# Fitting a helical minibinder to a basic surface of uL30

A surface rich in lysine and arginine poses a problem of placement: its flexible, charged side chains are well solvated, so a binder must offer partners that repay the loss of water. Here that surface, interspersed with aromatic rings and prolines, belongs to large ribosomal subunit protein uL30 from the DPANN group. All structures are modeled, so every effect on binding is a prediction rather than a measurement.

Target sequence: METKTNNNQNAEPKTAKIAVIRVRGDVGLHPRVRTAFRILKLYKKNYCIIINNSPSLIGTLKTIKDHVTFGELDKDTFLKLLEKKARLPGDEQLTEEYLKQKTKMDFKQFTDGFFSFKTELKDVPGMKTFFRLHPPIGGFERGGIKKGFAEGGALDYRGKEINRLILRMIN

Starting minibinder: QNEEEMERLEEALERLDKIEELFYEFYEEGGGNSEELRRLYKEFEKMSANMDDRMEELIYRLEESQ

Backbone model:
């Protein structure tokens, strides 16, 4: 899956931001998978969450790996997610004015803080911590939603390819 | 019983989700330049998102009552 053992980065190792997208729907879900989706707030197909790669969350990913795709999120993609898909109660779009009022940061500053692990999505009052994405333009990989990414399908770990997929799901 | 009713509800919601996807695909295929169609899709999207929120609240309450 990941290269988490790449600890060559000085005295301050950092966790990665992992985007997780649910690609399979509700029919036929094993109870353990359904419980994991509820805990992670992946309530519906095409929902996206962002997690840190903590041991407990990685374990939960293993439980759902046959129903999701995931990989390392970059700043540019997150900024677009925030601008286009961040939502408040009543499905109101998050505005930069609201963000500045509640956090004293604009979108760019919030993004920088998020990737420095100084801010979290829950720091924005009322903002949902999951994102409702559209189906990807061009569809998922030709191998379909029952095979892993390494095998030409849509599932499981895809590394930084997650960013290209997200960009096809947010226009 | 309750389990059967929840399964039927989940199947119905899956069908609504597919309708939503078809509407989005139609919008993407050529409706994106029409301001009226864009507005209509946004209204549909907002209604769908609010329904999802209400459904999650209901499911949460039902699971707590077990």
């Amino acid at each position: 899956m990941e290269t988490k053992t790449n600890n060559n980065q000085n005295a301050e190792p950092k966790t990665a931001k992992i985007a997780v997208i649910r690609v399979r729907g509700d029919v036929g879900l094993h109870p353990r998978v359904r419980t994991a989706f509820r805990i992670l707030k992946l309530y519906k197909k095409n929902y996206c969450i962002i997690i840190n790669n903590s041991p407990s969350l990685i374990g939960t990913l293993k439980t759902i790996k046959d129903h999701v795709t995931f990989g390392e999120l970059d700043k540019d993609t997150f900024l677009k997610l925030l601008e286009k898909k961040a939502r408040l109660p009543g499905d109101e779009q998050l505005t930069e004015e609201y963000l500045k009022q509640k956090t004293k940061m604009d979108f760019k500053q919030f993004t920088d803080g998020f990737f420095s692990f100084k801010t979290e999505l829950k720091d924005v009052p009322g903002m949902k911590t999951f994102f409702r994405l559209h189906p990807p333009i061009g569809g998922f990989e030709r191998g379909g939603i029952k095979k892993g990414f390494a095998e030409g399908g849509a599932l499981d770990y895809r590394g930084k390819e997650i960013n290209r997929l997200i960009l096809r799901m947010i226009n | 019983q309750n389990e059967e009713e929840m399964e039927r509800l989940e199947e119905a919601l899956e069908r609504l989700d597919k309708i939503e996807e078809l509407f989005y695909e139609f919008y993407e295929e050529g409706g994106g330049n029409s301001e009226e169609l864009r507005r209509l899709y946004k209204e549909f999207e907002k209604m769908s998102a609010n329904m999802d929120d209400r459904m999650e609240e209901l499911i949460y309450r039902l699971e707590e009552s077990q």

The binder meets the target with two helices. Each variant is compared with the parent, the best design so far.

## Charged contacts along both helices

The first variant, E21R with E45N, is predicted to bind more weakly. In the parent, E21 on helix 1 forms a salt bridge with target K45 and rests on P135, while E45 on helix 2 pairs with target K85 and hydrogen-bonds to target H134. The variant has no reliable pose. Reversing one charge and removing another plausibly costs both lysine pairings, but the two effects cannot be separated.

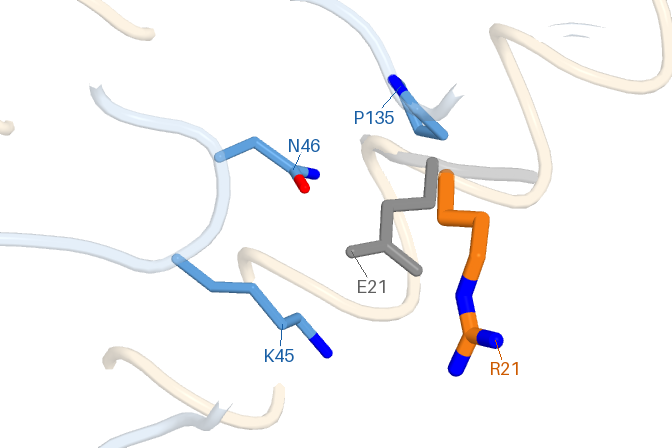
E21R, overlaid on the parent's pose near target K45, N46 and P135, with the old side chain gray, the new one orange and target residues blue. Here and below, any dashes link polar atoms that lie close in one sampled model; the discussion ignores those that don't recur across predictions.

E63W leaves predicted binding essentially unchanged. Near the end of helix 2, a salt bridge to target R38 gives way to tryptophan packing against target T35. One contact may compensate for the other, and the parent stays.

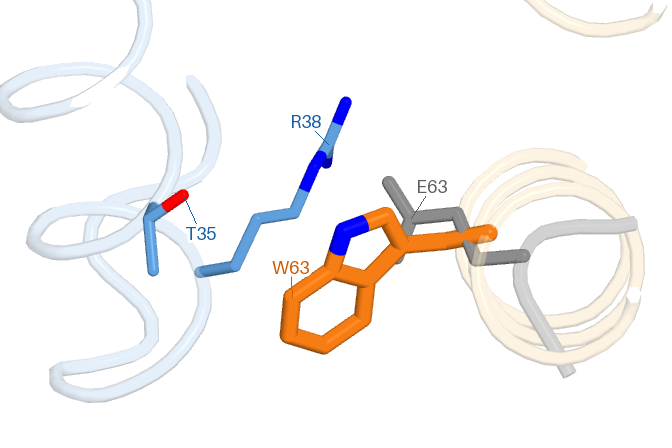
E63W beside target T35 and R38.

Together, D52P and E56K are disfavored by the calculation. The parent's D52 bridges target K44 and R132 and hydrogen-bonds to target Y47, while binder E56 lies against target Y43. The variant cannot be placed with confidence. Proline removes a well-connected carboxylate and may distort helix 2, and lysine brings positive charge toward an already basic surface.

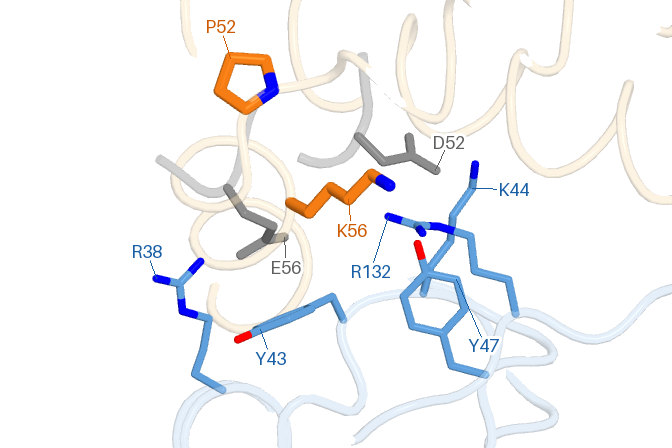
D52P and E56K overlaid on the parent's pose, with target R38, Y43, K44, Y47 and R132.

Predicted binding is reduced by E14D with S48K. Binder E14 hydrogen-bonds to the backbone of target D26, despite their like charges, and binder S48 only grazes target K44. No dependable pose emerges. The shorter acid might lose its reach, or the new lysine might repel target K44.

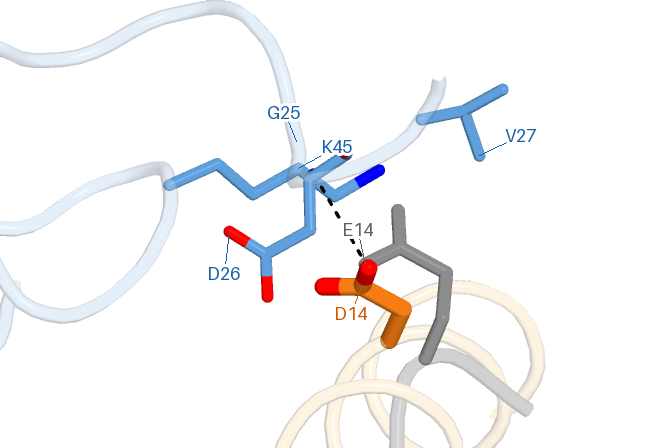
E14D with target G25, D26, V27 and K45.

The pair E10D and D53Y is computed to be unfavorable. In the parent, E10 forms a salt bridge with target R34, and D53 with target K128 and R132. Shortening one acid and neutralizing the other could weaken these links, although the variant's placement is too uncertain to tell. The starting design remains the parent.

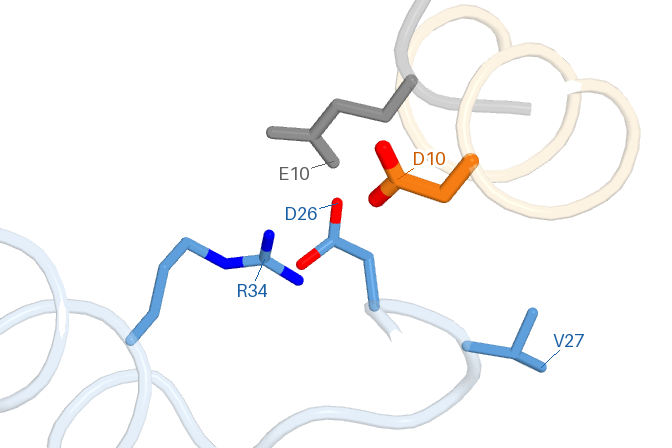
E10D near target D26, V27 and R34.

## The margins of the interface

Y60E, on helix 2, is predicted to bind far more tightly. Neither the tyrosine nor the glutamate holds a steady contact with the target, but the pose shifts. Binder E3 gains a salt bridge to target R38, binder M6 packs against that arginine, and binder L13 meets target Y43. Meanwhile, binder Y41 and E45 lose their hydrogen bonds to target H134, and E21 leaves target P135.

Extra negative charge may suit the basic surface, though no direct contact explains the shift. Y60E is carried forward.

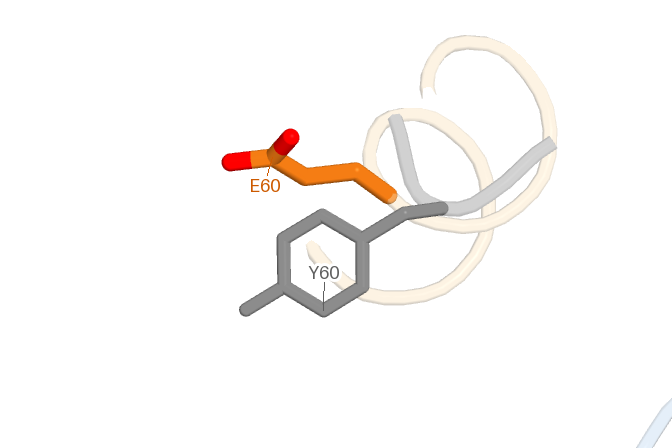
Y60E, with the previous binder overlaid on the new pose and no target residue close enough to draw.

With L16Y, predicted binding is reduced. Leucine and tyrosine alike only brush target K44 from helix 1, so the contacts do not account for the loss. Leucine stays.

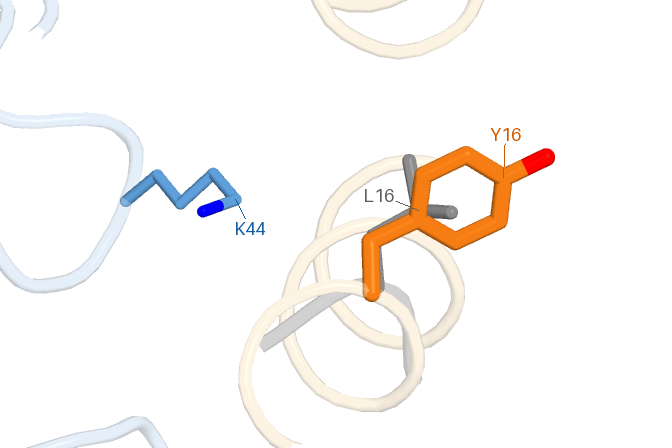
L16Y beside target K44.

The calculation favors N2H combined with N50Q. Neither position, on helix 1 and helix 2 respectively, touches the target consistently before or after. Elsewhere, binder Y41 gains packing against target P135, and binder D17 loses its salt bridge to target K44. The cause of the improvement is unclear, and both mutations enter the parent without either earning separate credit.

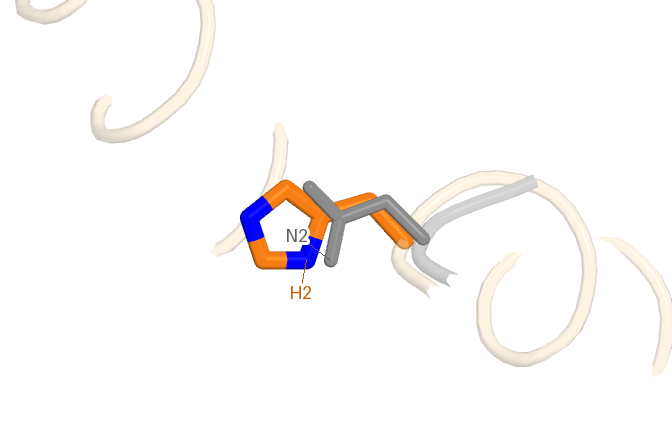
N2H, with no target residue near enough to be shown.

E7L with E14D is computed to be about neutral. Binder position 7 goes from skimming target R38 to packing against target R34. Binder D14 keeps the backbone hydrogen bond and packing at target D26 but no longer rests on G25. Farther along, binder Y24 trades target P136 for H134, among other rearrangements. Gains and losses appear to balance, and neither mutation is kept.

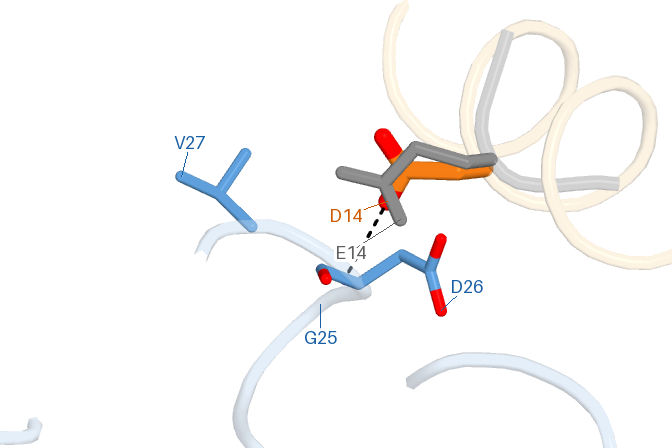
E14D against target G25, D26 and V27.

## Helix 2 around target Y43 and D91

M55I is predicted to bind more weakly. The parent's methionine lies against target Y43, whereas isoleucine finds no lasting contact, perhaps because its shorter, branched side chain cannot reach the ring. The pose also shifts: binder D17 gains salt bridges to target K44 and K45, while binder E14 and E20 lose packing against target G25 and P135, respectively. Methionine is retained.

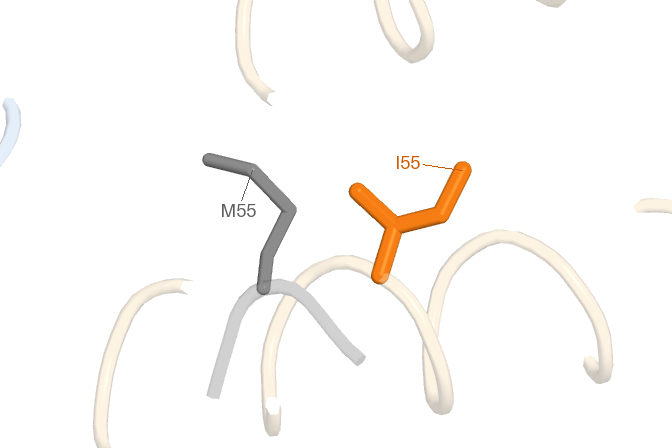
M55I, with the previous binder overlaid on the new pose and no target residue within drawing distance.

A49V with E56V is strongly disfavored by the calculation. In this parent, A49 sits against target D91, and E56 forms salt bridges with target K41 and K128 while both packing against and hydrogen-bonding to target Y43. The variant yields no trustworthy pose. Valine cannot supply the polar contacts at position 56, and it may also crowd the space that alanine occupies.

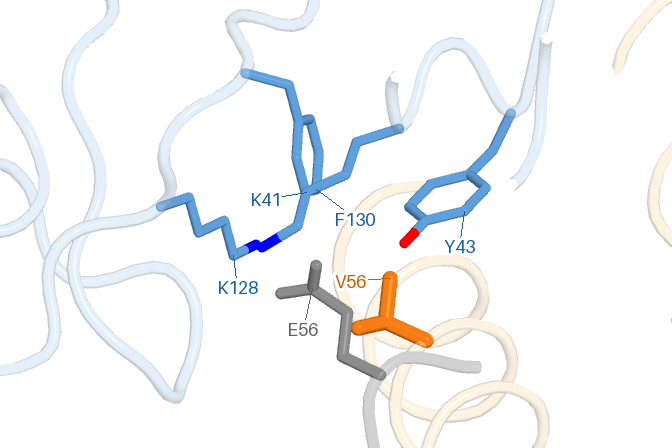
E56V among target K41, Y43, K128 and F130.

Predicted binding is greatly reduced for K46Y with E56Y. Binder K46 makes only glancing contact with target D91, so losing the E56 network is the likelier cause, although the variant cannot be placed reliably. Every replacement of E56 so far comes with a second mutation, which leaves its importance an inference. The parent stands.

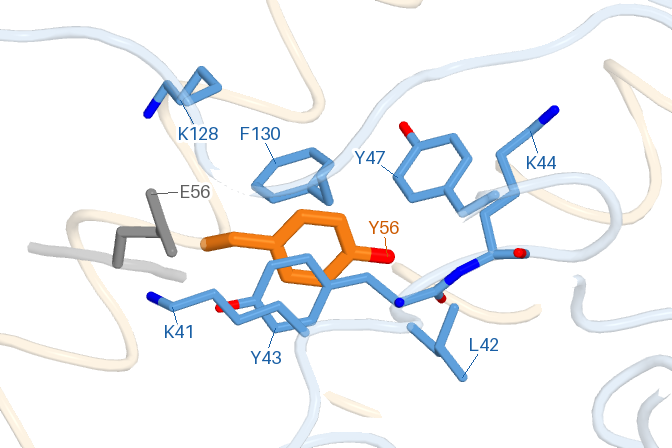
E56Y overlaid on the parent's pose, with target residues including K41, Y43, K128 and F130.

## Helix 1 and its neighboring contacts

D17S is favored by the calculation. The parent's aspartate lies against target K44 and K45 without a salt bridge to either, and serine keeps the packing against K44. Elsewhere, binder S48 gains a hydrogen bond to target K44, and binder Y41 exchanges packing on target P135 for a hydrogen bond to the backbone of target L133. Binder Y24 gives up target P136 and gains H134.

A small, neutral side chain may let neighboring contacts settle while avoiding the cost of desolvating an unpaired charge. D17S joins the parent.

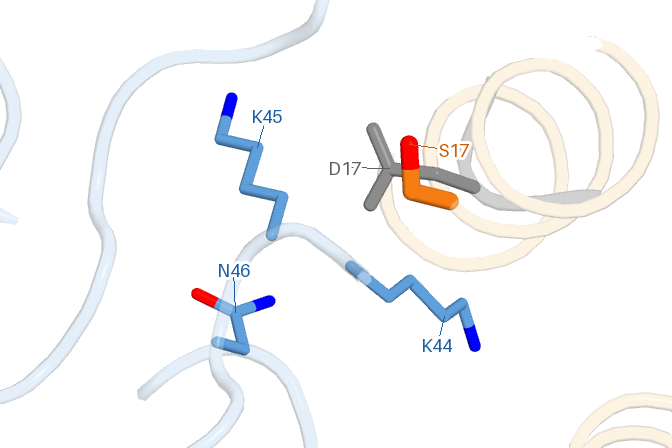
D17S beside target K44, K45 and N46.

M6I with L16S is computed to be unfavorable. Isoleucine packs against target R38 as methionine does, and serine turns a marginal contact with target K44 into a hydrogen bond. On helix 2, however, Y41 loses its bond to target L133, and E45 loses a salt bridge to target R87, along with a close like-charge approach to target D91. The lost bonds may outweigh the gains, and the variant is dropped.

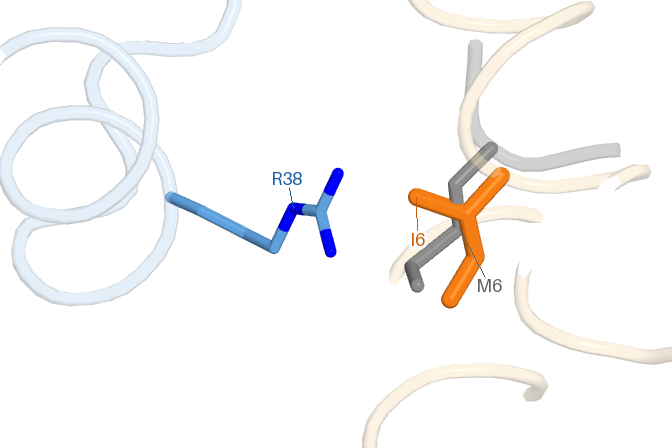
M6I beside target R38.

E14D alone leaves predicted binding about the same. Both acids pack against target G25 and D26 and hydrogen-bond to the D26 backbone, though aspartate sits close to that residue's negative charge. This tolerance casts suspicion on S48K in the earlier pairing, with the caveat that the parent has since changed. E14 stays.

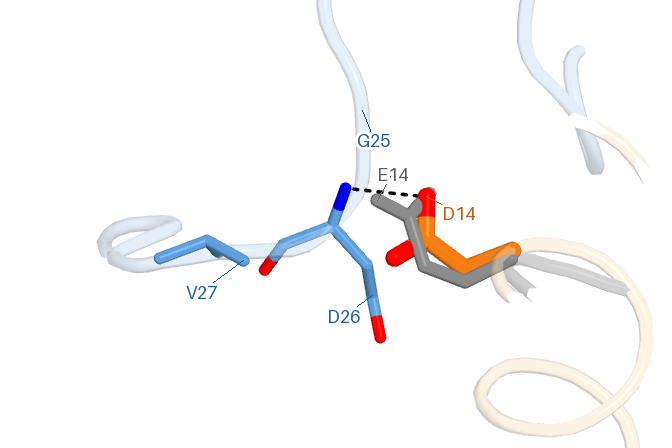
E14D at the target loop containing G25, D26 and V27.

E7L with R61K makes no appreciable difference to predicted binding. Leucine again trades a faint contact with target R38 for packing against target R34, and neither side chain at binder position 61 engages the target steadily. Binder E10 gains packing on target R34, while binder E20 loses it on target P135. The parent is unchanged.

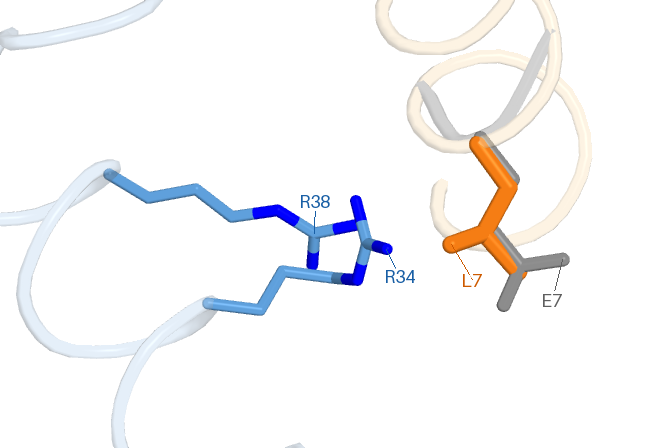
E7L near target R34 and R38.

The combination of E14I and D53L is predicted to bind far more weakly. The parent's E14 hydrogen-bonds to the backbone of target D26, and its D53 bonds to the backbone of target G90 and pairs with target K128. Hydrocarbon side chains can make none of these polar contacts, which may explain the loss. With no reliable pose and two mutations, neither can be singled out.

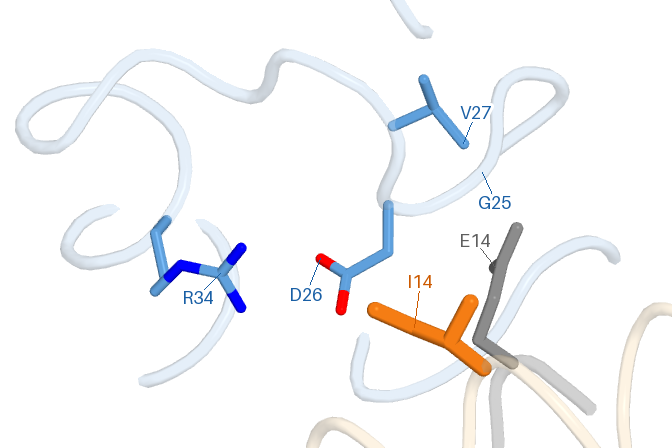
E14I overlaid on the parent's pose, with target G25, D26, V27 and R34.

## The whole interface

The best design carries N2H, D17S, N50Q and Y60E. Its interface is modeled with confidence, and it is predicted to bind far more tightly than the starting design.

Final sequence: QHEEEMERLEEALERLSKIEELFYEFYEEGGGNSEELRRLYKEFEKMSAQMDDRMEELIERLEESQ

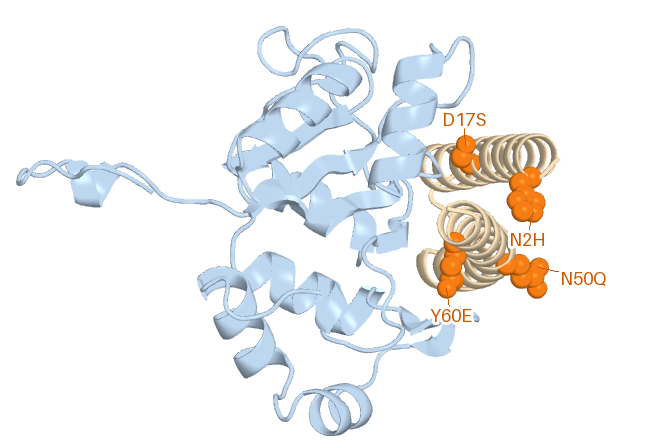
The final complex, with the target pale blue, the binder pale orange and side chains that differ from the start as orange spheres.

The predictions favor a binder whose acids have definite partners. On helix 1, E3 and E10 cover target R38, E10 also reaches target R34, and E20 and E21 pair with target K44 and K45. On helix 2, E45 meets target R87, D52 meets target R132, D53 meets target K128, and E56 spans target K41 and K128. Among these charges, binder L13, M55 and I59 supply nonpolar packing around target Y43, with methionine preferred to isoleucine at 55. The rings of binder Y24 and Y41 lie along the target loop around H134.

The calculation also prefers serine to aspartate at binder position 17 and, strongly, glutamate to tyrosine at 60, despite the lack of a steady contact there. It disfavors tyrosine at 16, as well as the paired mutations that replace acids at 14, 21, 45, 52, 53 or 56 with neutral or basic residues, although their individual costs remain unresolved.